The target is the bacterial ribosomal silencing factor RsfS: MLMNDNPKKPVDGTPTTESTDEVAGPTASNEDLARAAVDETSEHLGSDIVLLDTRGISSFADFFVIVSGETDRHIESMADDISRRVRAMGVHITHREGSGRGGWVLLDFTGFVVHLFTREQRVRYGLEQLWSRATEIVRVQ

The starting binder is an antibody Fv, with heavy (HC) and light (LC) variable domains: VH: EVQLVESGGGLVQPGGSLRLSCAASGFTFSDYVMNWVRQAPGKGLEWVSWINSDGSSTYYADSVKGRFTISRDNAKNSLSLQMNSLRDEDTAVYYCARPRHNGPFSGMDVWGQGTTVTVSS VL: DIQMTQSPSSVSASVGDRVTITCRASQGINLALAWYQQKPGKAPKFLIYAADHLQSGVPSRFSGSGSGTDFTLTISSLQPEDFATYYCLQNNSRPLTFGGGTKVEIK

The two are predicted to dock like this:
Amino acid sequence: MLMNDNPKKPVDGTPTTESTDEVAGPTASNEDLARAAVDETSEHLGSDIVLLDTRGISSFADFFVIVSGETDRHIESMADDISRRVRAMGVHITHREGSGRGGWVLLDFTGFVVHLFTREQRVRYGLEQLWSRATEIVRVQ
Amino acid sequence: EVQLVESGGGLVQPGGSLRLSCAASGFTFSDYVMNWVRQAPGKGLEWVSWINSDGSSTYYADSVKGRFTISRDNAKNSLSLQMNSLRDEDTAVYYCARPRHNGPFSGMDVWGQGTTVTVSS
Amino acid sequence: DIQMTQSPSSVSASVGDRVTITCRASQGINLALAWYQQKPGKAPKFLIYAADHLQSGVPSRFSGSGSGTDFTLTISSLQPEDFATYYCLQNNSRPLTFGGGTKVEIK
């Protein structure tokens, strides 16, 4: 389950500003950006990845991505990769907090937020239980 | 250097209207949801209203719903609260406040100094 | 709506004392609790977020604990500048709600 590395088809083509019948789409929506973050973590072996639509429940961001990493370094690497991918789609990070050593990294992109956890900290924070009524858009084991 | 400055408070009779403003500087205003919080004399803090970063979604405390309207102008770095049908219990210092981040477990880390609204017959 | 019950309503203490303030949520809010300090005539000052994370610049004598419904703010050794009113805030869900406040007075 993944889009290509760039906003261009076919599957792993090299996107360019080339003239084709299928032009580059409009500015990516917050849902599209959040899905790209899911794809990035999946490609880099994040586990228990979930994308939640919280628009009817949370008063903060519209979408939340929650993912587990294996090690401090794995979490930090995924955070960096997500930030680069989203920036390549035209959106800069608003706020980054935490560390892999602390078992929790938050990436705030304004319209959606990514939470990277160790498994222990994910249980402690319990965001999925708090927002159990949110619509689960994507889940990747 | 991050600042929020409220203005527009004053003395008004019951049933009257006021419009509060909050000027933001030192940060990218359009990246943040914004809140209004008030404090009646000698009383605690009461959350009043919330608006998301692009202004497309708003929320109000029951005590002000239908009478107050929150809005923002991101081009002018400005937050507003239109207050209609004012009542004695609306007398308070009104603060605008910015969250630490747009996720859960945040908290409002930047506050203005407040503007005083007095509703008196 | 989530109601926040804060206790005590006031406390009188000496410099050097350990002061404990509690906040109870009417339903589970996990870690979505913040603490604020407010001095007369001033805007609230942000102390703690996520129940136990100190905001930058806050002295280490302040600490927070708890999860779910029961939360505590502790000042381990009260200083003269800690005279203030303290508020908790739940920010789990709208409407956001504050506790009623605890006034700490220095003898």

Numbering is sequential along each chain, and residues without an HC or LC label belong to the target. The site spans strands bearing His95, Glu97, Trp104, Leu106, Asp108 and His115, a loop around Phe60, and a partly helical stretch from Arg124 to Trp131. All structures and binding effects here are computed, not measured. Each round is compared with the reference, the best design so far.

Problem: LC Tyr49Met: good idea or bad idea for binding?

Solution: Good idea; predicted affinity rises, and this becomes the reference. The framework tyrosine rests against Glu97 and hydrogen-bonds to it. Methionine keeps only the packing, so the bond appears dispensable, and a flexible side chain may fit more easily.

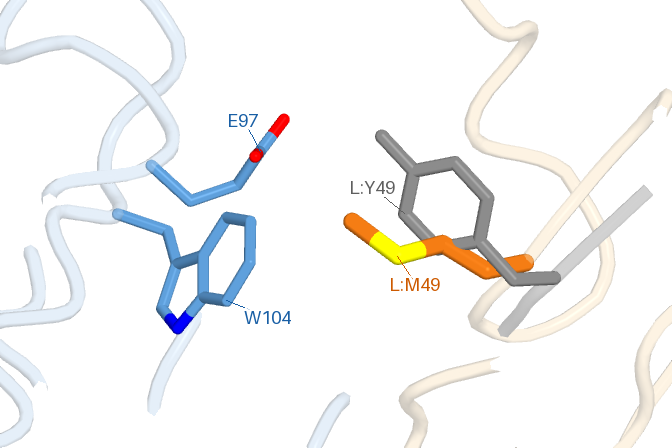
LC Tyr49Met, with the old side chain in gray, the new in orange, and target Glu97 and Trp104 in blue. Each close-up shows one of several predicted models, with close polar atoms joined by dashes; some don't hold up in repeat predictions, and the text doesn't count them.

Problem: How does HC Asp31Ser stack up against the reference?

Solution: Ahead of it in predicted binding, so it is carried forward. Both CDR-H1 residues touch Thr94 and bond to Thr110 through their backbone, so the contacts do not explain the gain. Shedding a negative charge near an acidic site may help.

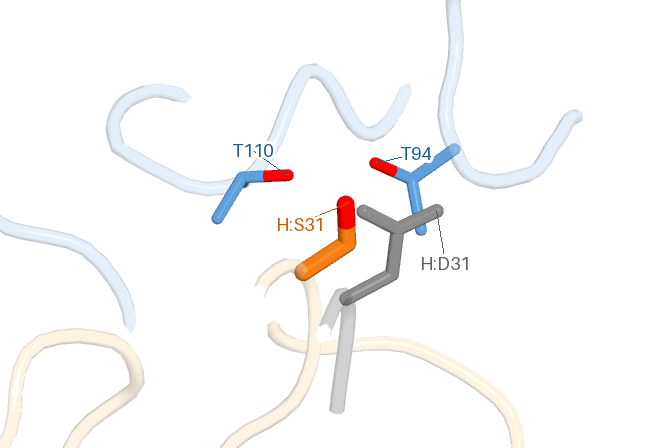
HC Asp31Ser beside Thr94 and Thr110.

Problem: What does HC His101Trp do to target engagement?

Solution: Weaker engagement is predicted, so histidine stays. In CDR-H3 it lies against His95, Leu106 and Asp108. Tryptophan trades Asp108 for Trp104, the pose shifts, and HC Asn102 loses its packing and side-chain hydrogen bond with Asp108. The larger ring probably displaces its neighbour.

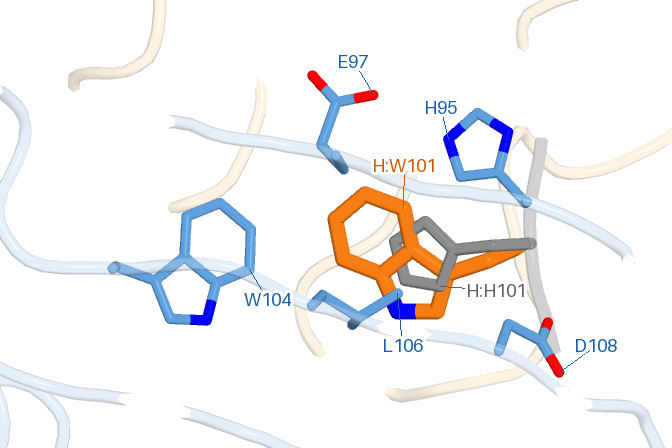
HC His101Trp among His95, Trp104, Leu106 and Asp108.

Problem: Is it true, as a colleague thinks, that HC Ser53Thr binds more poorly than the reference?

Solution: No, modelled binding is comparable, and the reference stands. Either residue at this CDR-H2 position only grazes Thr110, leaving the extra methyl group little to do.

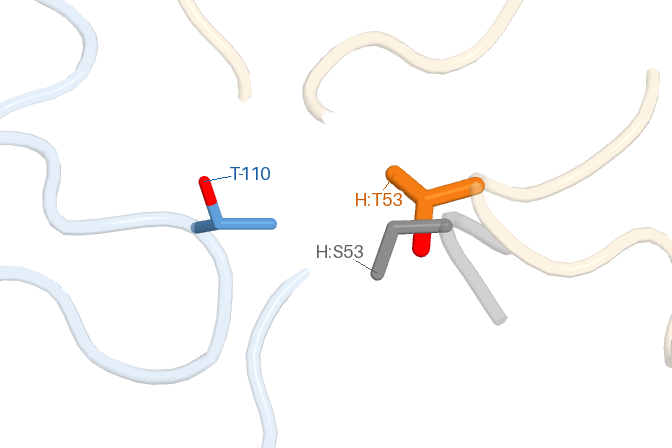
HC Ser53Thr near Thr110.

Problem: How would you characterise the effect of LC Asn30Phe?

Solution: Neutral: computed binding is about the same, and the substitution is not kept. The CDR-L1 asparagine hydrogen-bonds to the Tyr125 backbone, whereas phenylalanine leans on Gly126, Gln129 and Leu130. The new packing plausibly offsets the lost bond.

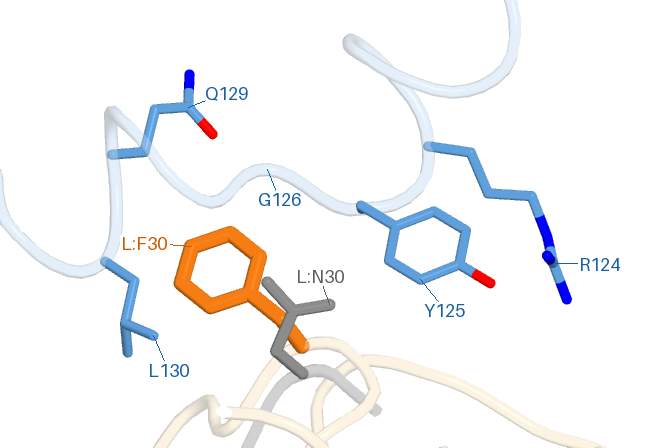
LC Asn30Phe with Tyr125, Gly126, Gln129 and Leu130.

Problem: Is LC Leu31Tyr a good or a bad idea?

Solution: Bad idea; predicted binding drops, and leucine remains. Both CDR-L1 side chains pack against Arg124 and Tyr125, and tyrosine even adds a hydrogen bond to Arg124. The HC Ser31 bond to Thr110 disappears, but it also does so in the two neutral rounds above, so the contacts leave this loss unexplained.

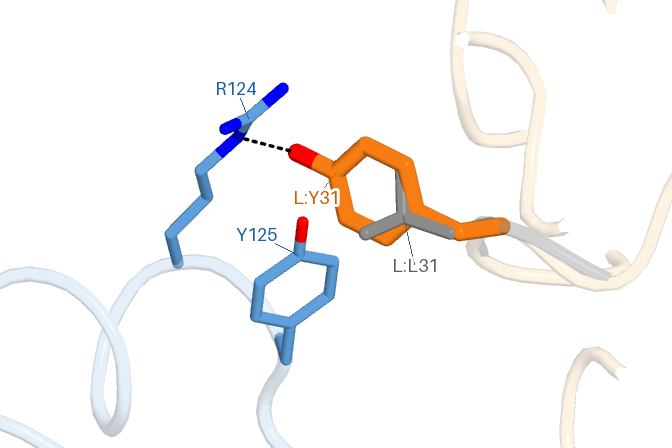
LC Leu31Tyr beside Arg124 and Tyr125.

Problem: What consequence do you expect from HC Asn102Leu?

Solution: Much weaker predicted engagement, so it is dropped. This CDR-H3 asparagine holds Asp108 through both backbone and side-chain hydrogen bonds. Leucine, similar in size but nonpolar, makes neither and settles against Leu106. The pose shifts, and HC Pro104 leaves Phe64 and His115, suggesting that the polar link positions the loop.

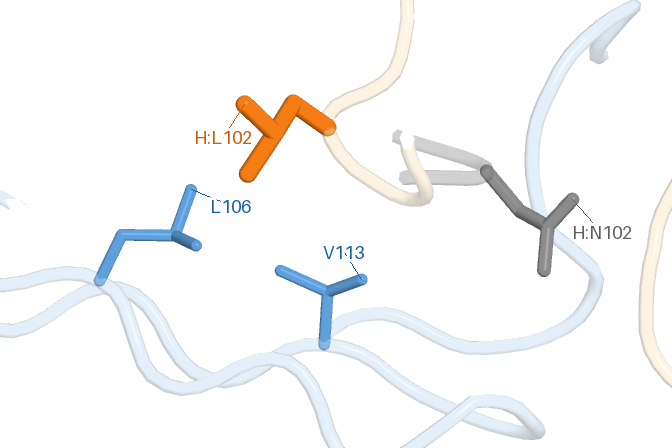
HC Asn102Leu near Leu106 and Val113, with the old binder laid onto the new pose.

Problem: A colleague expects HC His101Val to bind more poorly than the reference. Do you agree?

Solution: Yes, the prediction sides with the colleague, and the reference holds. Valine keeps His95 and Leu106 but loses Asp108, while HC Pro104 parts from His115 and Leu127. Since larger and smaller replacements both give up Asp108, histidine's shape and polarity seem suited to this partly charged patch.

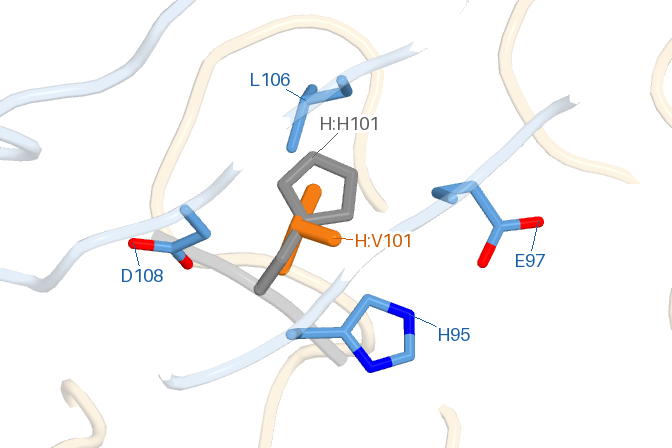
HC His101Val with His95, Glu97, Leu106 and Asp108.

Problem: What is the effect of HC Arg100Phe on binding?

Solution: Very unfavourable: predicted binding suffers badly, so arginine stays. From CDR-H3 it packs against His95 and Glu97 and forms a salt bridge with the latter. Phenylalanine cannot pair with that charge, and the variant cannot be placed reliably on the target, so its contacts are unknown.

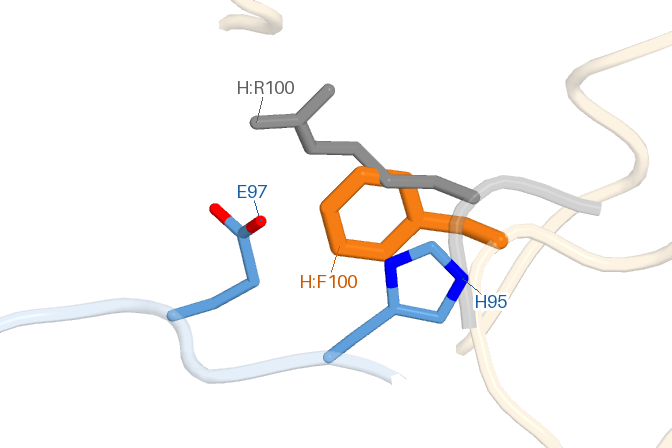
HC Arg100Phe, shown with His95 and Glu97.

Problem: And HC Arg100Glu: good idea or bad?

Solution: Bad idea; predicted binding falls steeply, and the reference is unchanged. Again no trustworthy pose emerges. Glutamate would bring a negative charge toward Glu97, but the uncharged replacement also fares badly, which points to the missing salt bridge as the shared cause.

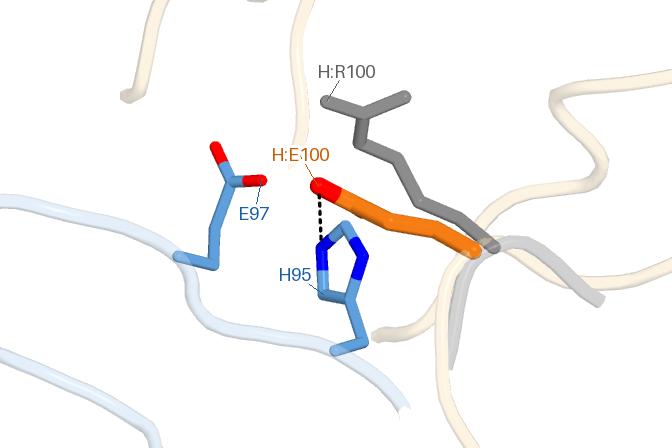
HC Arg100Glu, shown with His95 and Glu97.

Problem: How does HC Gly103Ser compare with the reference?

Solution: Ahead in modelled binding, and it becomes the new reference. This CDR-H3 glycine only brushes Phe60, Leu106 and Val113, and serine touches Phe60, Leu106 and His115 just as lightly. Nearby, HC His101 gains Glu97 and Trp104, and HC Asn102 gains Phe60, although HC Pro104 loses Phe64 and His115 and HC Ser31 its bond to Thr110. The benefit may come from how the loop settles.

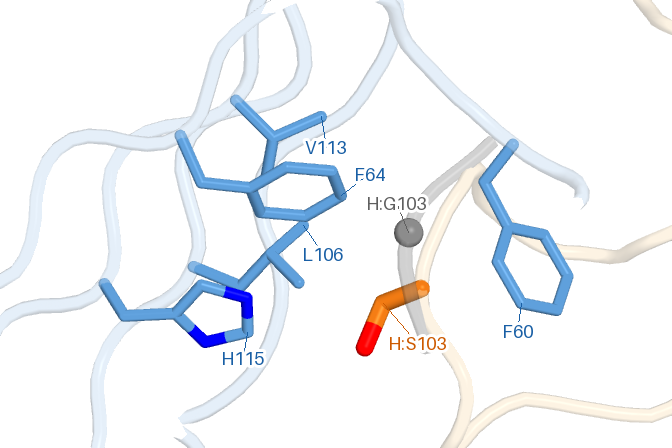
HC Gly103Ser among Phe60, Phe64, Leu106, Val113 and His115.

Problem: What follows for target engagement from HC Asn102Trp?

Solution: Far weaker engagement is predicted, and asparagine is retained. Tryptophan lies against Phe60, Ala61 and Thr110 and preserves the backbone bond to Asp108, but loses the side-chain bond. As with leucine, new packing apparently cannot replace the amide's grip on that carboxylate.

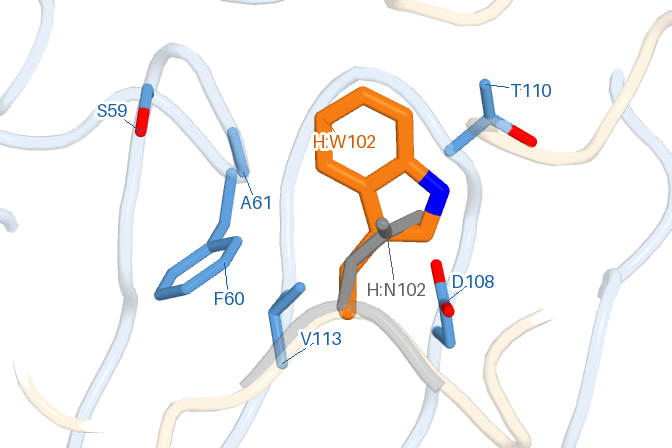
HC Asn102Trp with Phe60, Ala61, Asp108 and Thr110.

Problem: Does HC Phe105Met bind more poorly than the reference, as a colleague suspects?

Solution: Yes, computed binding is weaker, so it is set aside. The CDR-H3 phenylalanine nestles among Trp104, His115, Tyr125 and Leu127. Methionine misses His115, while HC Pro104 loses Leu127 and LC Asn91 loses Phe60. A flat ring probably fills this aromatic pocket better than a flexible chain.

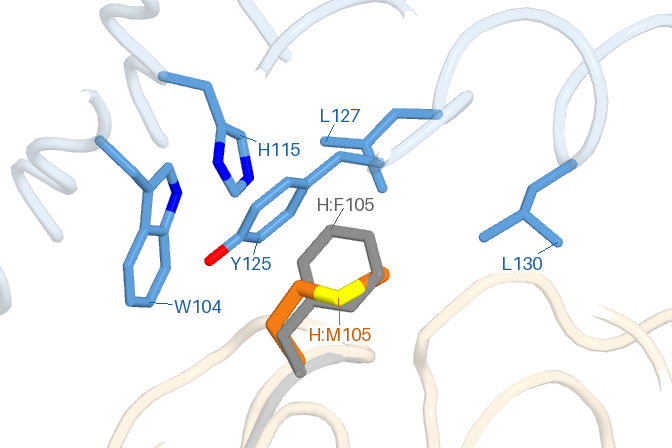
HC Phe105Met among Trp104, His115, Tyr125 and Leu127.

Problem: How would you describe the effect of HC Ser30Gly?

Solution: Neutral: predicted binding is essentially unaltered, and the reference stands. The CDR-H1 serine scarcely reaches Thr110 and glycine makes no lasting contact, so there seems little to lose.

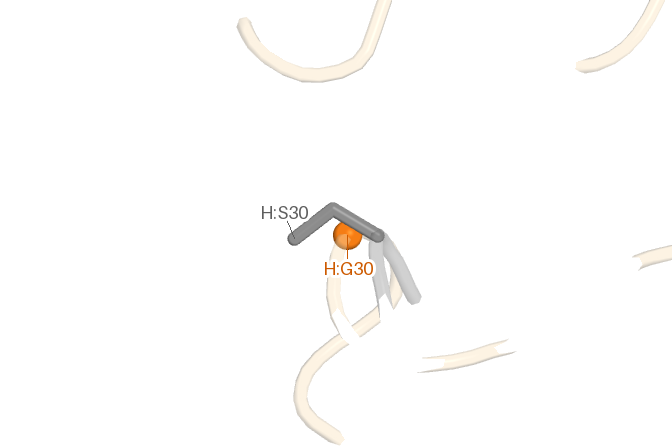
HC Ser30Gly, with no target residue close enough to draw.

Problem: LC Asn30Asp: a good or a bad move for binding?

Solution: A bad move; predicted affinity drops sharply, and asparagine stays. In the current reference it hydrogen-bonds to the backbones of Tyr125 and Gly126 and touches Leu130. Aspartate only skims Tyr125 and Gly126. Given that phenylalanine is tolerated, the likely trouble is a charge that cannot donate hydrogen bonds and offers no packing in return.

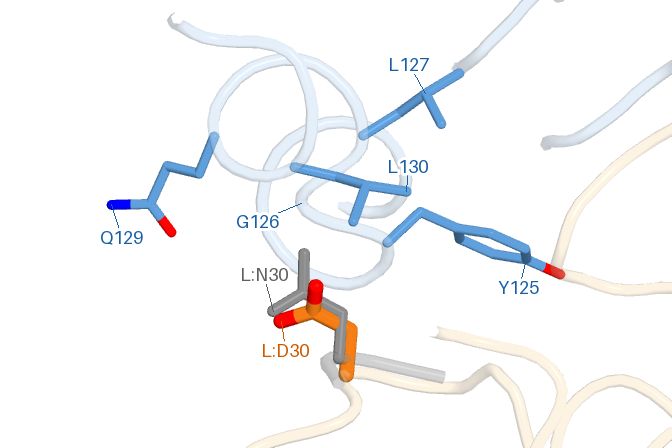
LC Asn30Asp near Tyr125, Gly126 and Leu130.

Problem: Where does LC Asn92Val stand against the reference?

Solution: Ahead of it in predicted binding, and it is kept. Both CDR-L3 residues contact Leu130, but nonpolar valine is plausibly the better partner for leucine. Gains elsewhere may contribute: LC Met49 reaches Trp104, LC Arg94 bonds to the Ser58 backbone, and HC Ser31 regains its backbone bond to Thr110.

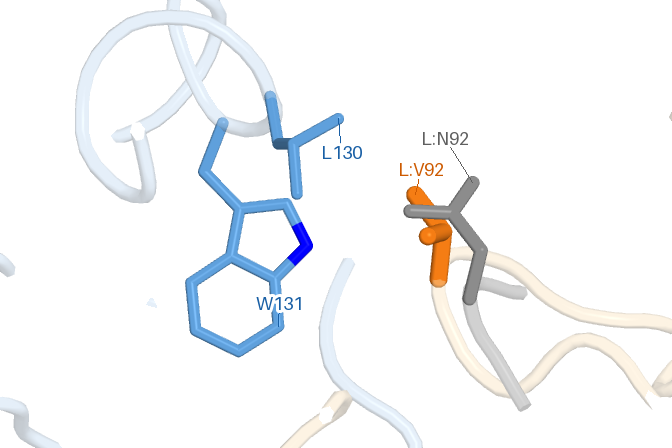
LC Asn92Val beside Leu130 and Trp131.

The best design of the series combines HC Asp31Ser, HC Gly103Ser, LC Tyr49Met and LC Asn92Val. It ranks far above the start in predicted binding, with a confidently modelled interface.

Its sequence is: VH: EVQLVESGGGLVQPGGSLRLSCAASGFTFSSYVMNWVRQAPGKGLEWVSWINSDGSSTYYADSVKGRFTISRDNAKNSLSLQMNSLRDEDTAVYYCARPRHNSPFSGMDVWGQGTTVTVSS VL: DIQMTQSPSSVSASVGDRVTITCRASQGINLALAWYQQKPGKAPKFLIMAADHLQSGVPSRFSGSGSGTDFTLTISSLQPEDFATYYCLQNVSRPLTFGGGTKVEIK

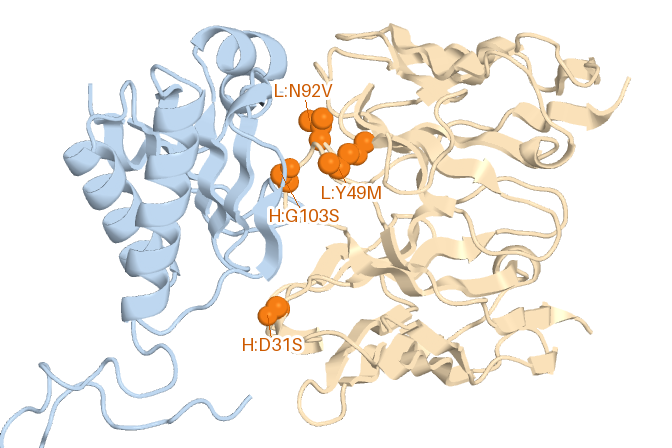
The whole final complex, with the target pale blue, the binder pale orange, and side chains that differ from the start as orange spheres.

Against RsfS, the predictions favour an interface carried by CDR-H3: a positive HC Arg100 for Glu97, a compact polar ring at HC His101, an amide at HC Asn102 for Asp108, and an aromatic HC Phe105 among Trp104, His115 and Tyr125. Around that core they favour small serines at HC 31 and HC 103, and nonpolar, nonaromatic side chains at LC 31, LC 49 and LC 92. LC 30 accepts asparagine or phenylalanine, while HC 30 and HC 53 tolerate the small changes tried. They disfavour acidic side chains at HC 31, HC 100 and LC 30, and trading the CDR-H3 polar links to Glu97 and Asp108 for hydrophobic bulk.